Interviewer: A glutamate on a surface loop sits in the middle of this site, between helices and a strand. The target is a thiamine-binding protein domain from the TACK archaea: MVHAEISIYPMGTQSTSASFYIAKSIEAIRGLEGVRHEITPMGTLLEARTLGEIFEAADMMCEAVHNLGVGRVEVVLKVDSRRDKAQSMDDKMGSVKKHLGQDI

The starting antibody Fv, with heavy chain (HC) and light chain (LC) each numbered sequentially, is: VH: EVQLVESGGGLVQPGGSLRLSCAASGFTDPHQPLHWVRQAPGKGLEWVASIRLLVQSTSYADSVKGRFTISADTSKNTAYLQMNSLRAEDTAVYYCARSGHYLDSDGFLVSFFKYWGQGTLVTVSS VL: DIQMTQSPSSLSASVGDRVTITCRASQSIYDYLAWYQQKPGKAPKLLIYSASNLQSGVPSRFSGSRSGTDFTLTISSLQPEDFATYYCQQLYTGRRPWTFGQGTKVEIK

Predicted starting complex, target first:
Amino acid sequence: MVHAEISIYPMGTQSTSASFYIAKSIEAIRGLEGVRHEITPMGTLLEARTLGEIFEAADMMCEAVHNLGVGRVEVVLKVDSRRDKAQSMDDKMGSVKKHLGQDI
Amino acid sequence: EVQLVESGGGLVQPGGSLRLSCAASGFTDPHQPLHWVRQAPGKGLEWVASIRLLVQSTSYADSVKGRFTISADTSKNTAYLQMNSLRAEDTAVYYCARSGHYLDSDGFLVSFFKYWGQGTLVTVSS
Amino acid sequence: DIQMTQSPSSLSASVGDRVTITCRASQSIYDYLAWYQQKPGKAPKLLIYSASNLQSGVPSRFSGSRSGTDFTLTISSLQPEDFATYYCQQLYTGRRPWTFGQGTKVEIK
């Protein structure tokens, strides 16, 4: 399992508060498959099975801020990749029953 | 009721262009991803492209990168596939599909293609 | 890319038979596999999601299972409406493209 904390700092923005850009970055990964997130006072926690999924989420969050017209974004990403239990997380997850998805 | 309706298929010469449309109705969440899947005559299914509508995030199969562009107009609930530099091997029925969202055993979202249109035929003939 | 090897390519069966179709993934996809049914001239229809979960409105004679990278679709008692082509698809989000198996055509014996 891979855990990360991401902090996004939009640079040179007008009177719009940073919270607007941060909210849009989180919205960009809402419904993203294979990545779970939680907002904290200091940033956003991310959880996924692979490093690649964490980096995809971070890229999408940063791109969402750029797409609002922000020319410069600073990102701090702290990543904890844990593979010392890889066999418990690999093909043997299948004993747990799946939940039905939400059709919203 | 959820419906997807493709249009814009037809006969085109190699090197030509077509634009496919997928009109969606009955969906309550415009953030669910939309996909194009194709099936050549007598062949299996091949994923072509996907878009996450909220952020306009796109992905493409290697066979179509640089030639095809997926886009969407969320105000019209319509997705598009612009197909350029068409080749004979692009001849297929093109399906529009849309994900349903489910939770796996660890609580991660997983998508699979729950909703399908009836397809539109593209024929690329020299 | 993740390859999905589906077998058999075709089979002949009678109404009432038990039918088994398999897909093998070239690497771990966990349970991110779907099964689809497709009839001639029609769009695919989702049967099974997350390897083993029955989609709403699908008859209980359909079931799915996983053992490692091997996935199985079973029809316990084949009905006349089940003569179709069946596809698996891997949907592991970190592993694009989301590839399909080549299909299994189920025909009347």

Designer: All structures here are computed, as is every judgment of whether binding rises, falls or holds; nothing is measured. That glutamate is target E33, initially met by HC R52, HC S111 and LC T93. Nearby, target R49 pairs with HC D104 and D106.

Interviewer: Does HC D106→G + HC F108→H make the binder less effective?

Designer: Yes, less effective, by prediction. In the third HC loop, D106 pairs with target R49 and hydrogen-bonds to the R36 backbone, while F108 lies across target M1, G34 to R36 and E47 to R49. The variant has no reliable placement. Glycine lacks the charge and histidine is more polar than phenylalanine, so either might contribute.

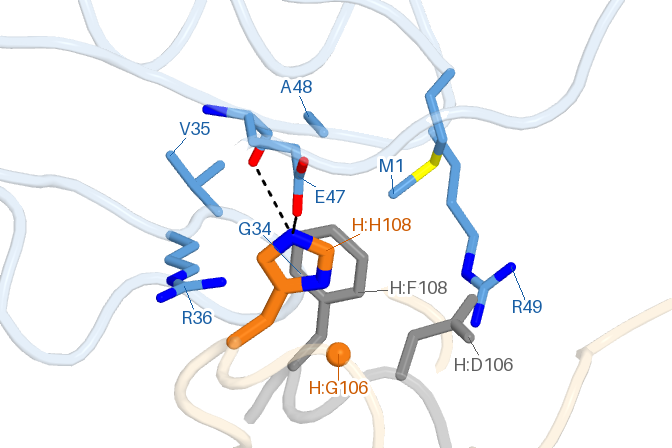
HC F108→H + HC D106→G near target M1, R36 and R49, with old side chains gray, new ones orange and target residues blue. Here and below, any dashes link polar atoms that lie close in one sampled model; the discussion ignores those that don't recur across predictions.

Interviewer: Will HC L54→P + LC Y49→Q let it engage more strongly?

Designer: No, about as strongly in the model. Neither original residue holds the target steadily. The proline grazes target E27, and the framework glutamine makes no lasting contact. The binder shifts and HC K114 loses its salt bridge to target D103, apparently at little cost. We keep the starting design.

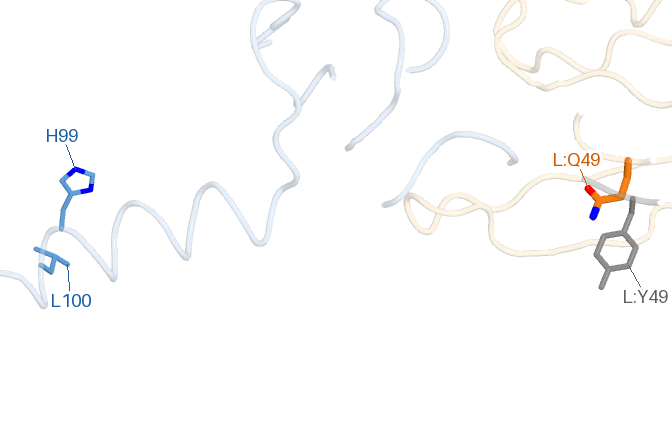
LC Y49→Q with target H99 and L100.

Interviewer: True or false: HC R52→W + HC K114→Y binds about as well as the best design so far?

Designer: False; it is predicted to bind worse. HC R52 rests on target L32 and pairs with E33, while HC K114 pairs with target D103. Both positive charges go, and the variant cannot be placed with confidence. Since the D103 bridge already looked dispensable, I suspect the tryptophan more.

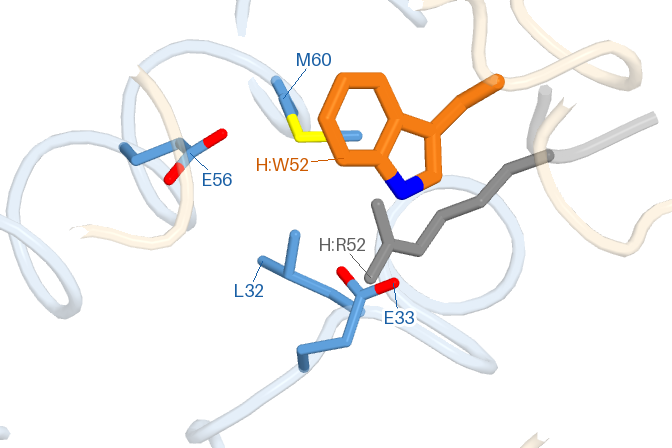
HC R52→W beside target L32, E33, E56 and M60.

Interviewer: Is HC S105→I + LC R96→Y a weaker or stronger partner?

Designer: Weaker, the prediction suggests, with no dependable pose. HC S105 only brushes target M93, but LC R96 forms a salt bridge with E56 on a target helix. Tyrosine cannot supply that charge, a plausible cause, though the changes are not separated.

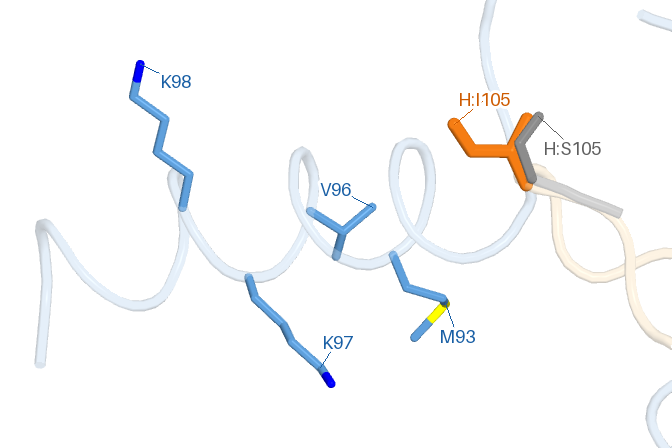
HC S105→I near target M93, V96, K97 and K98.

Interviewer: Evaluate LC Y30→S + LC G94→S: better, worse or equivalent?

Designer: Equivalent, as computed, so it is not kept. In the first LC loop, serine gives up the tyrosine's packing on target R49. LC 94 goes from skimming target E53 to skimming T50 too, and the pose moves. That tyrosine seems optional.

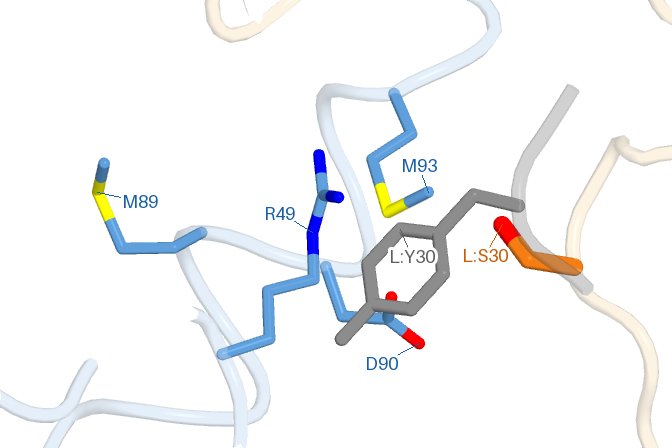
LC Y30→S with target R49, M89, D90 and M93.

Interviewer: With HC D29→Y + LC R95→H, would you call the binder stronger or weaker?

Designer: Weaker, by prediction, and its placement is uncertain. HC D29 scarcely reaches target I104 and LC R95 has no stable contact, so the contacts don't explain this.

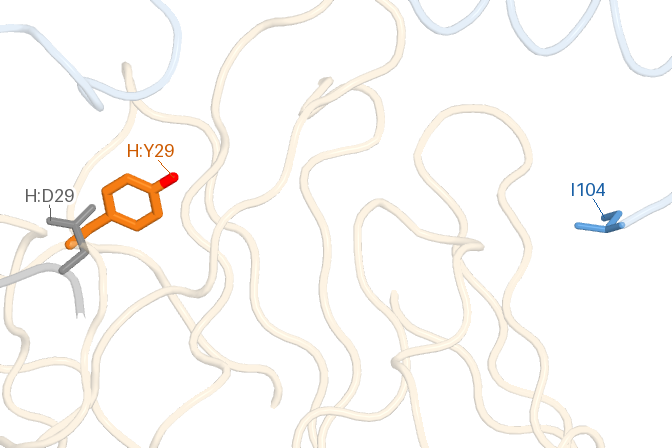
HC D29→Y near target I104.

Interviewer: Does HC F108→N + LC Y32→V make it less effective?

Designer: Yes, it is expected to be, and no convincing pose emerges. Small, polar asparagine seems a poor substitute for the broad ring of HC F108 on the target's loop and strands. Valine also cannot make LC Y32's hydrogen bond to target R49.

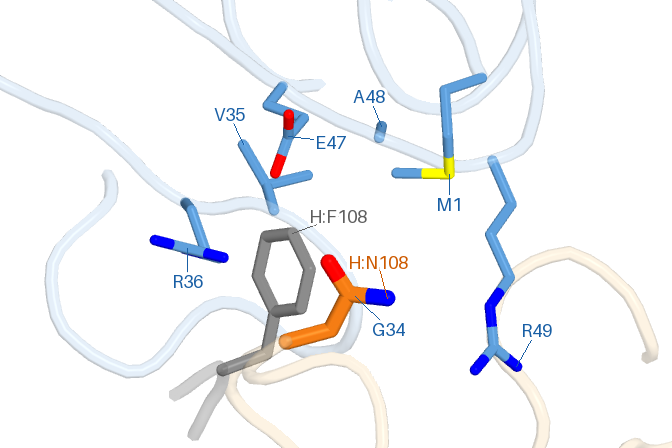
HC F108→N against target M1, G34 to R36 and E47 to R49.

Interviewer: Will HC S57→R + LC T93→S strengthen engagement?

Designer: Yes, predicted binding is stronger. HC S57, in the second HC loop, has no steady contact; arginine reaches the helix, pairing with target E56 and D59 and lying on M60. Its long stem and charged tip suit a methionine among acids. LC S93 keeps the threonine's contacts with target E33 and E53 and adds a hydrogen bond to the E33 backbone. The pose shifts and the bridge to target D103 goes. Both changes enter the best design so far.

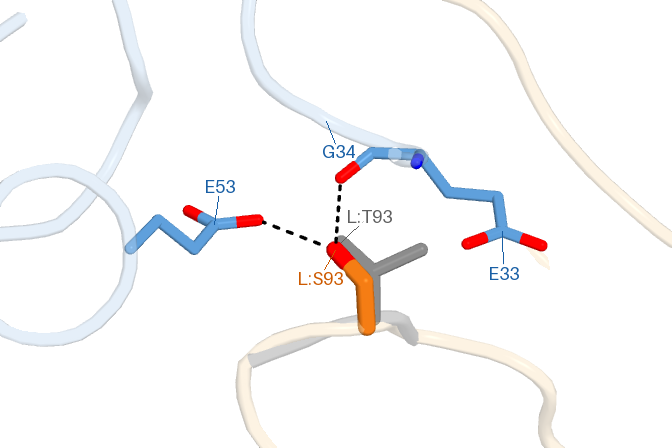
LC T93→S with target E33, G34 and E53.

Interviewer: True or false: HC P33→F + LC Y30→Q binds about equally?

Designer: False; it binds worse in the model, without a trustworthy pose. HC P33 lightly touches target E33, and LC Y30 rests on target R49. Serine was tolerated at LC 30, so the likelier trouble is a nonpolar ring beside the glutamate.

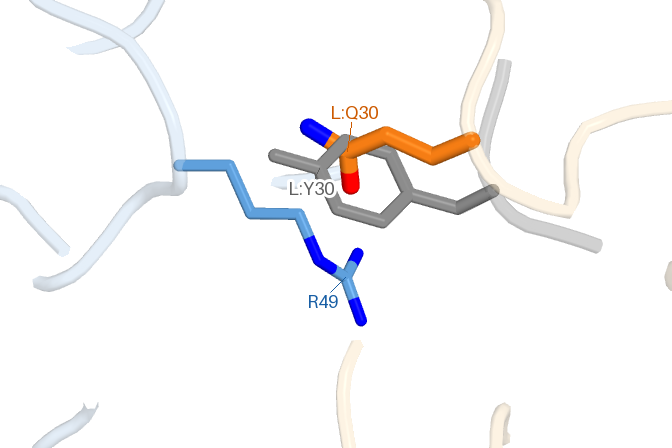
LC Y30→Q beside target R49.

Interviewer: Is HC D106→Y + LC G94→R a weaker or stronger partner?

Designer: Neither, as predicted, so we leave it. HC Y106 trades the salt bridge to target R49 for packing on M1 and R49 and a backbone hydrogen bond to R36. LC R94, where glycine hardly touched, lies on target E53 and pairs with E56. But HC R57 loses E56 and HC F108 loses R49, so the gains may simply replace existing contacts.

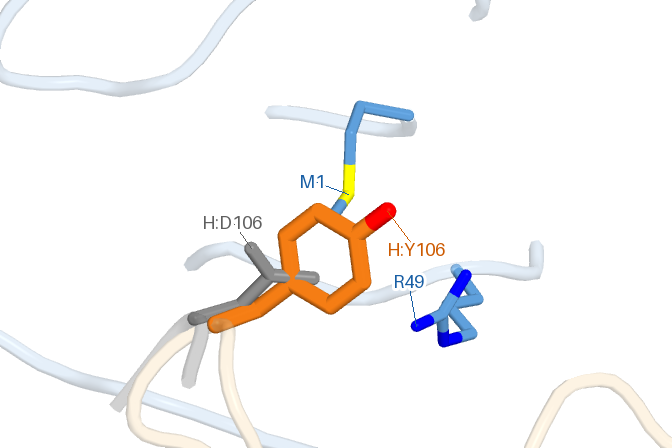
HC D106→Y with target M1 and R49.

Interviewer: How do you rate HC P33→R + HC R52→Y?

Designer: A far better binder, by prediction. Where proline only grazed target E33, HC R33 packs against it and takes over the salt bridge from HC R52. HC Y52 keeps the hydrogen bond to the target G31 backbone, adds one to the A28 backbone, and packs on G31 and M60. The changes look complementary: one supplies the charge, freeing the other position for a ring with a hydroxyl. This becomes the best design so far.

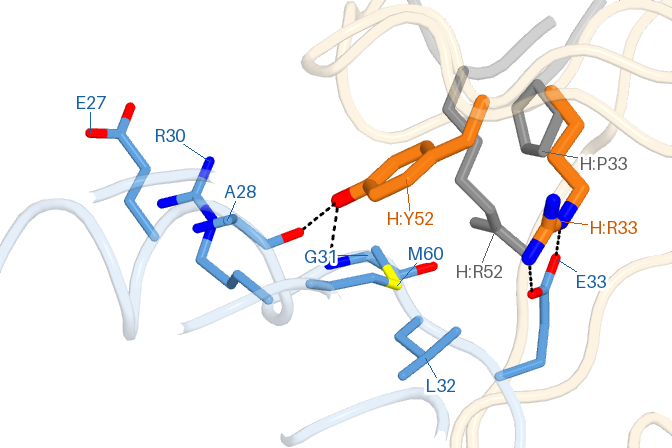
HC R52→Y + HC P33→R with target A28, G31, E33 and M60.

Interviewer: Would LC Y30→L + LC Y32→G give a stronger or weaker binder?

Designer: Neither; the computed binding is comparable, and it isn't adopted. Both tyrosines contact target R49, whereas leucine merely brushes it and glycine lets go. HC D106 now packs on R49, and LC S93 loses its hydrogen bond to target E53. Neither tyrosine appears essential.

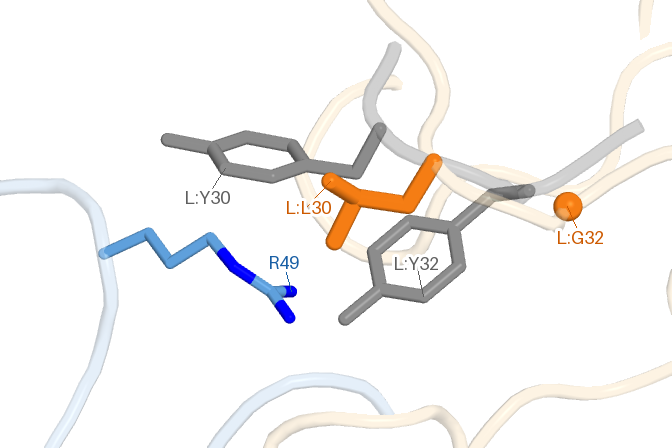
LC Y30→L + LC Y32→G beside target R49.

Interviewer: Does HC V55→I + HC S111→G make it less effective?

Designer: No, more effective in the prediction. HC V55 sits on target A28; the longer isoleucine sits on M60 and A64, a nonpolar patch of helix. Glycine drops HC S111's hydrogen bond and packing with target E33, but HC H101 now provides both, perhaps because there is room. HC R57 also gains target E63, while HC F108 leaves R49. Both changes go into the best design so far.

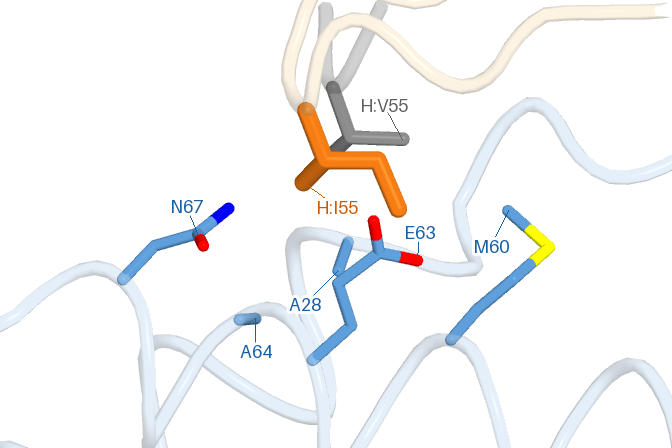
HC V55→I with target A28, M60, E63 and A64.

Interviewer: Will HC H101→N + HC V110→L let it engage more strongly?

Designer: No, less strongly, as modelled. HC H101 packs on and hydrogen-bonds to target E33; the shorter asparagine does neither. HC 110 just skims E33 either way. LC W98 also loses target E33 and LC G94 loses E53. New packing by LC Y32 on target R49 and LC Y92 on T50 apparently doesn't compensate.

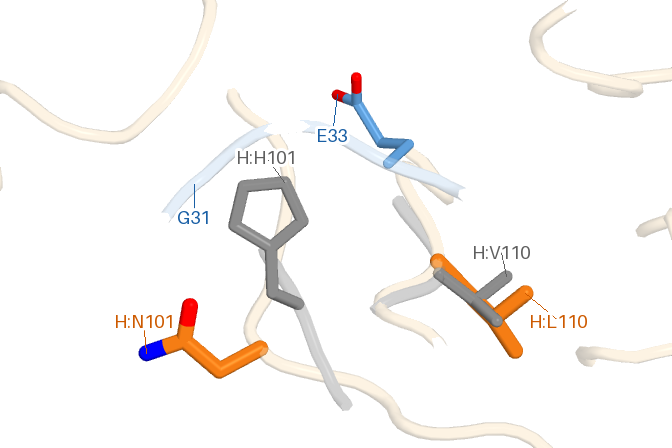
HC H101→N + HC V110→L near target G31 and E33.

Interviewer: True or false: HC Y52→L + HC F108→K binds about equally?

Designer: False; predicted binding is far worse, with no credible pose. Leucine cannot make HC Y52's hydrogen bonds to the target A28 and G31 backbone. Lysine replaces HC F108's flat ring with a positive charge near target R36. Either could be costly.

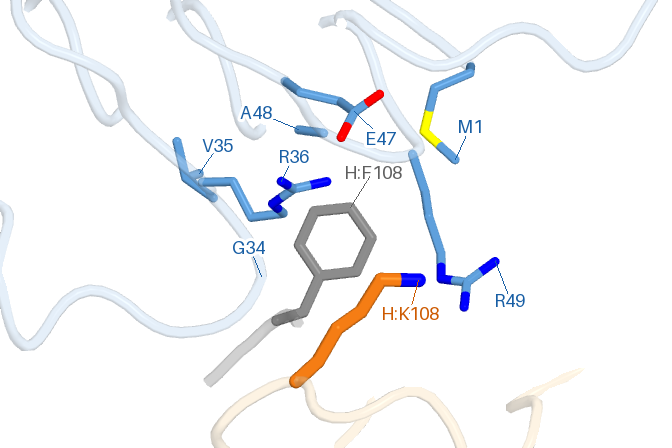
HC F108→K, laid onto the earlier design's pose, with target M1, R36, E47 and R49.

Interviewer: Is HC I55→G + LC Y32→R a weaker or stronger partner?

Designer: Much weaker, the model suggests. Glycine abandons target M60 and A64, while HC Y52 loses A28 and HC R57 loses E63. LC R32 pairs with target E53 but puts a like charge beside R49, where tyrosine had a hydrogen bond. HC D104 and LC D31 gain salt bridges to R49, yet these seem not to offset the lost packing and possible repulsion.

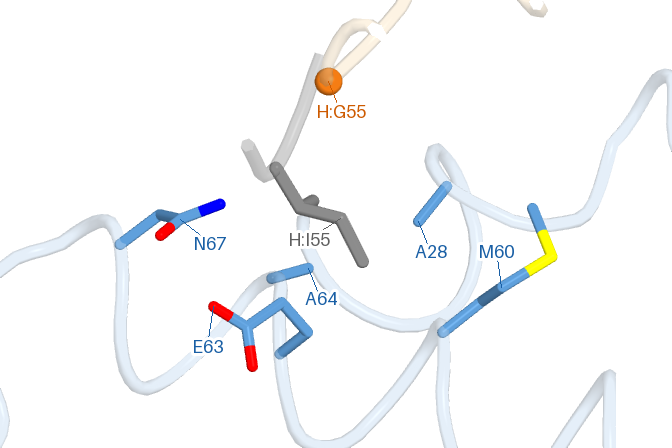
HC I55→G with target A28, M60, E63 and A64.

Interviewer: Evaluate HC F108→T + HC L109→F.

Designer: A far worse binder, as computed. Threonine covers only target G34 and V35, losing M1, R36, E47 and A48. HC F109 keeps the leucine's backbone hydrogen bond to target G34 and spreads from G31 onto L32 and E33, but HC H101 loses E33. A ring one position along apparently cannot stand in for HC F108.

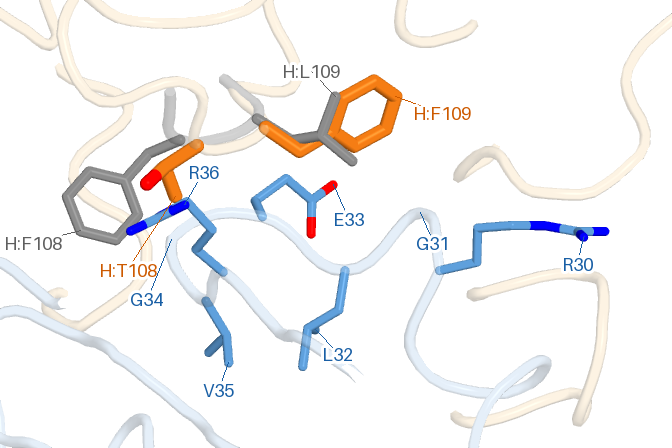
HC F108→T + HC L109→F along target R30 to R36.

Interviewer: Would HC G107→I + HC L109→V be stronger or weaker?

Designer: Much weaker by prediction, and the pose is unresolved. HC G107 just touches target R36, while HC L109 packs on G31 and bonds backbone to backbone with G34. Both replacements branch close to the main chain and might distort the loop around HC F108.

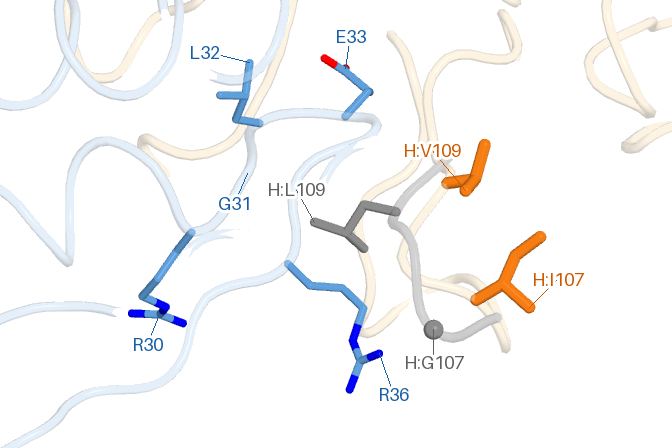
HC L109→V + HC G107→I, laid onto the earlier design's pose, near target G31, E33 and R36.

Interviewer: Which design comes out best overall?

Designer: The one carrying HC P33→R + HC R52→Y + HC V55→I + HC S57→R + HC S111→G + LC T93→S. It has a confidently modelled interface and is predicted to bind far better than the start: VH: EVQLVESGGGLVQPGGSLRLSCAASGFTDPHQRLHWVRQAPGKGLEWVASIYLLIQRTSYADSVKGRFTISADTSKNTAYLQMNSLRAEDTAVYYCARSGHYLDSDGFLVGFFKYWGQGTLVTVSS VL: DIQMTQSPSSLSASVGDRVTITCRASQSIYDYLAWYQQKPGKAPKLLIYSASNLQSGVPSRFSGSRSGTDFTLTISSLQPEDFATYYCQQLYSGRRPWTFGQGTKVEIK

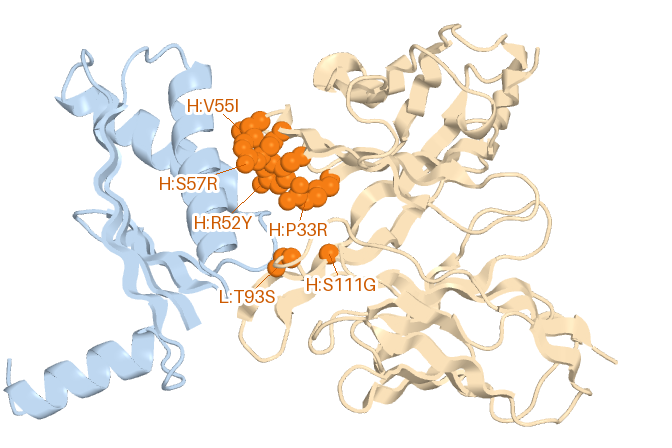
The whole final complex, target pale blue and binder pale orange, with side chains that differ from the start as orange spheres.

Interviewer: What does this target want from a binder?

Designer: The predictions favor surrounding target E33 with a positive charge at HC 33, histidine at HC 101 and serine at LC 93, with glycine at HC 111. On the helices, they favor tyrosine at HC 52 for backbone hydrogen bonds, isoleucine at HC 55 for target M60 and A64, and arginines at HC 57 and LC 96 for the acids, E56 among them. In the third HC loop, they favor phenylalanine at 108, flanked by glycine and leucine.

The changes all come in pairs, so individual credit is inferred. The predictions argue against polar or charged replacements for HC F108, phenylalanine at HC 33, tryptophan or leucine at HC 52, glycine at HC 55, and a positive charge beside target R49. Otherwise the contacts around R49 look adaptable, and extra salt bridges there do not appear to make up for lost packing.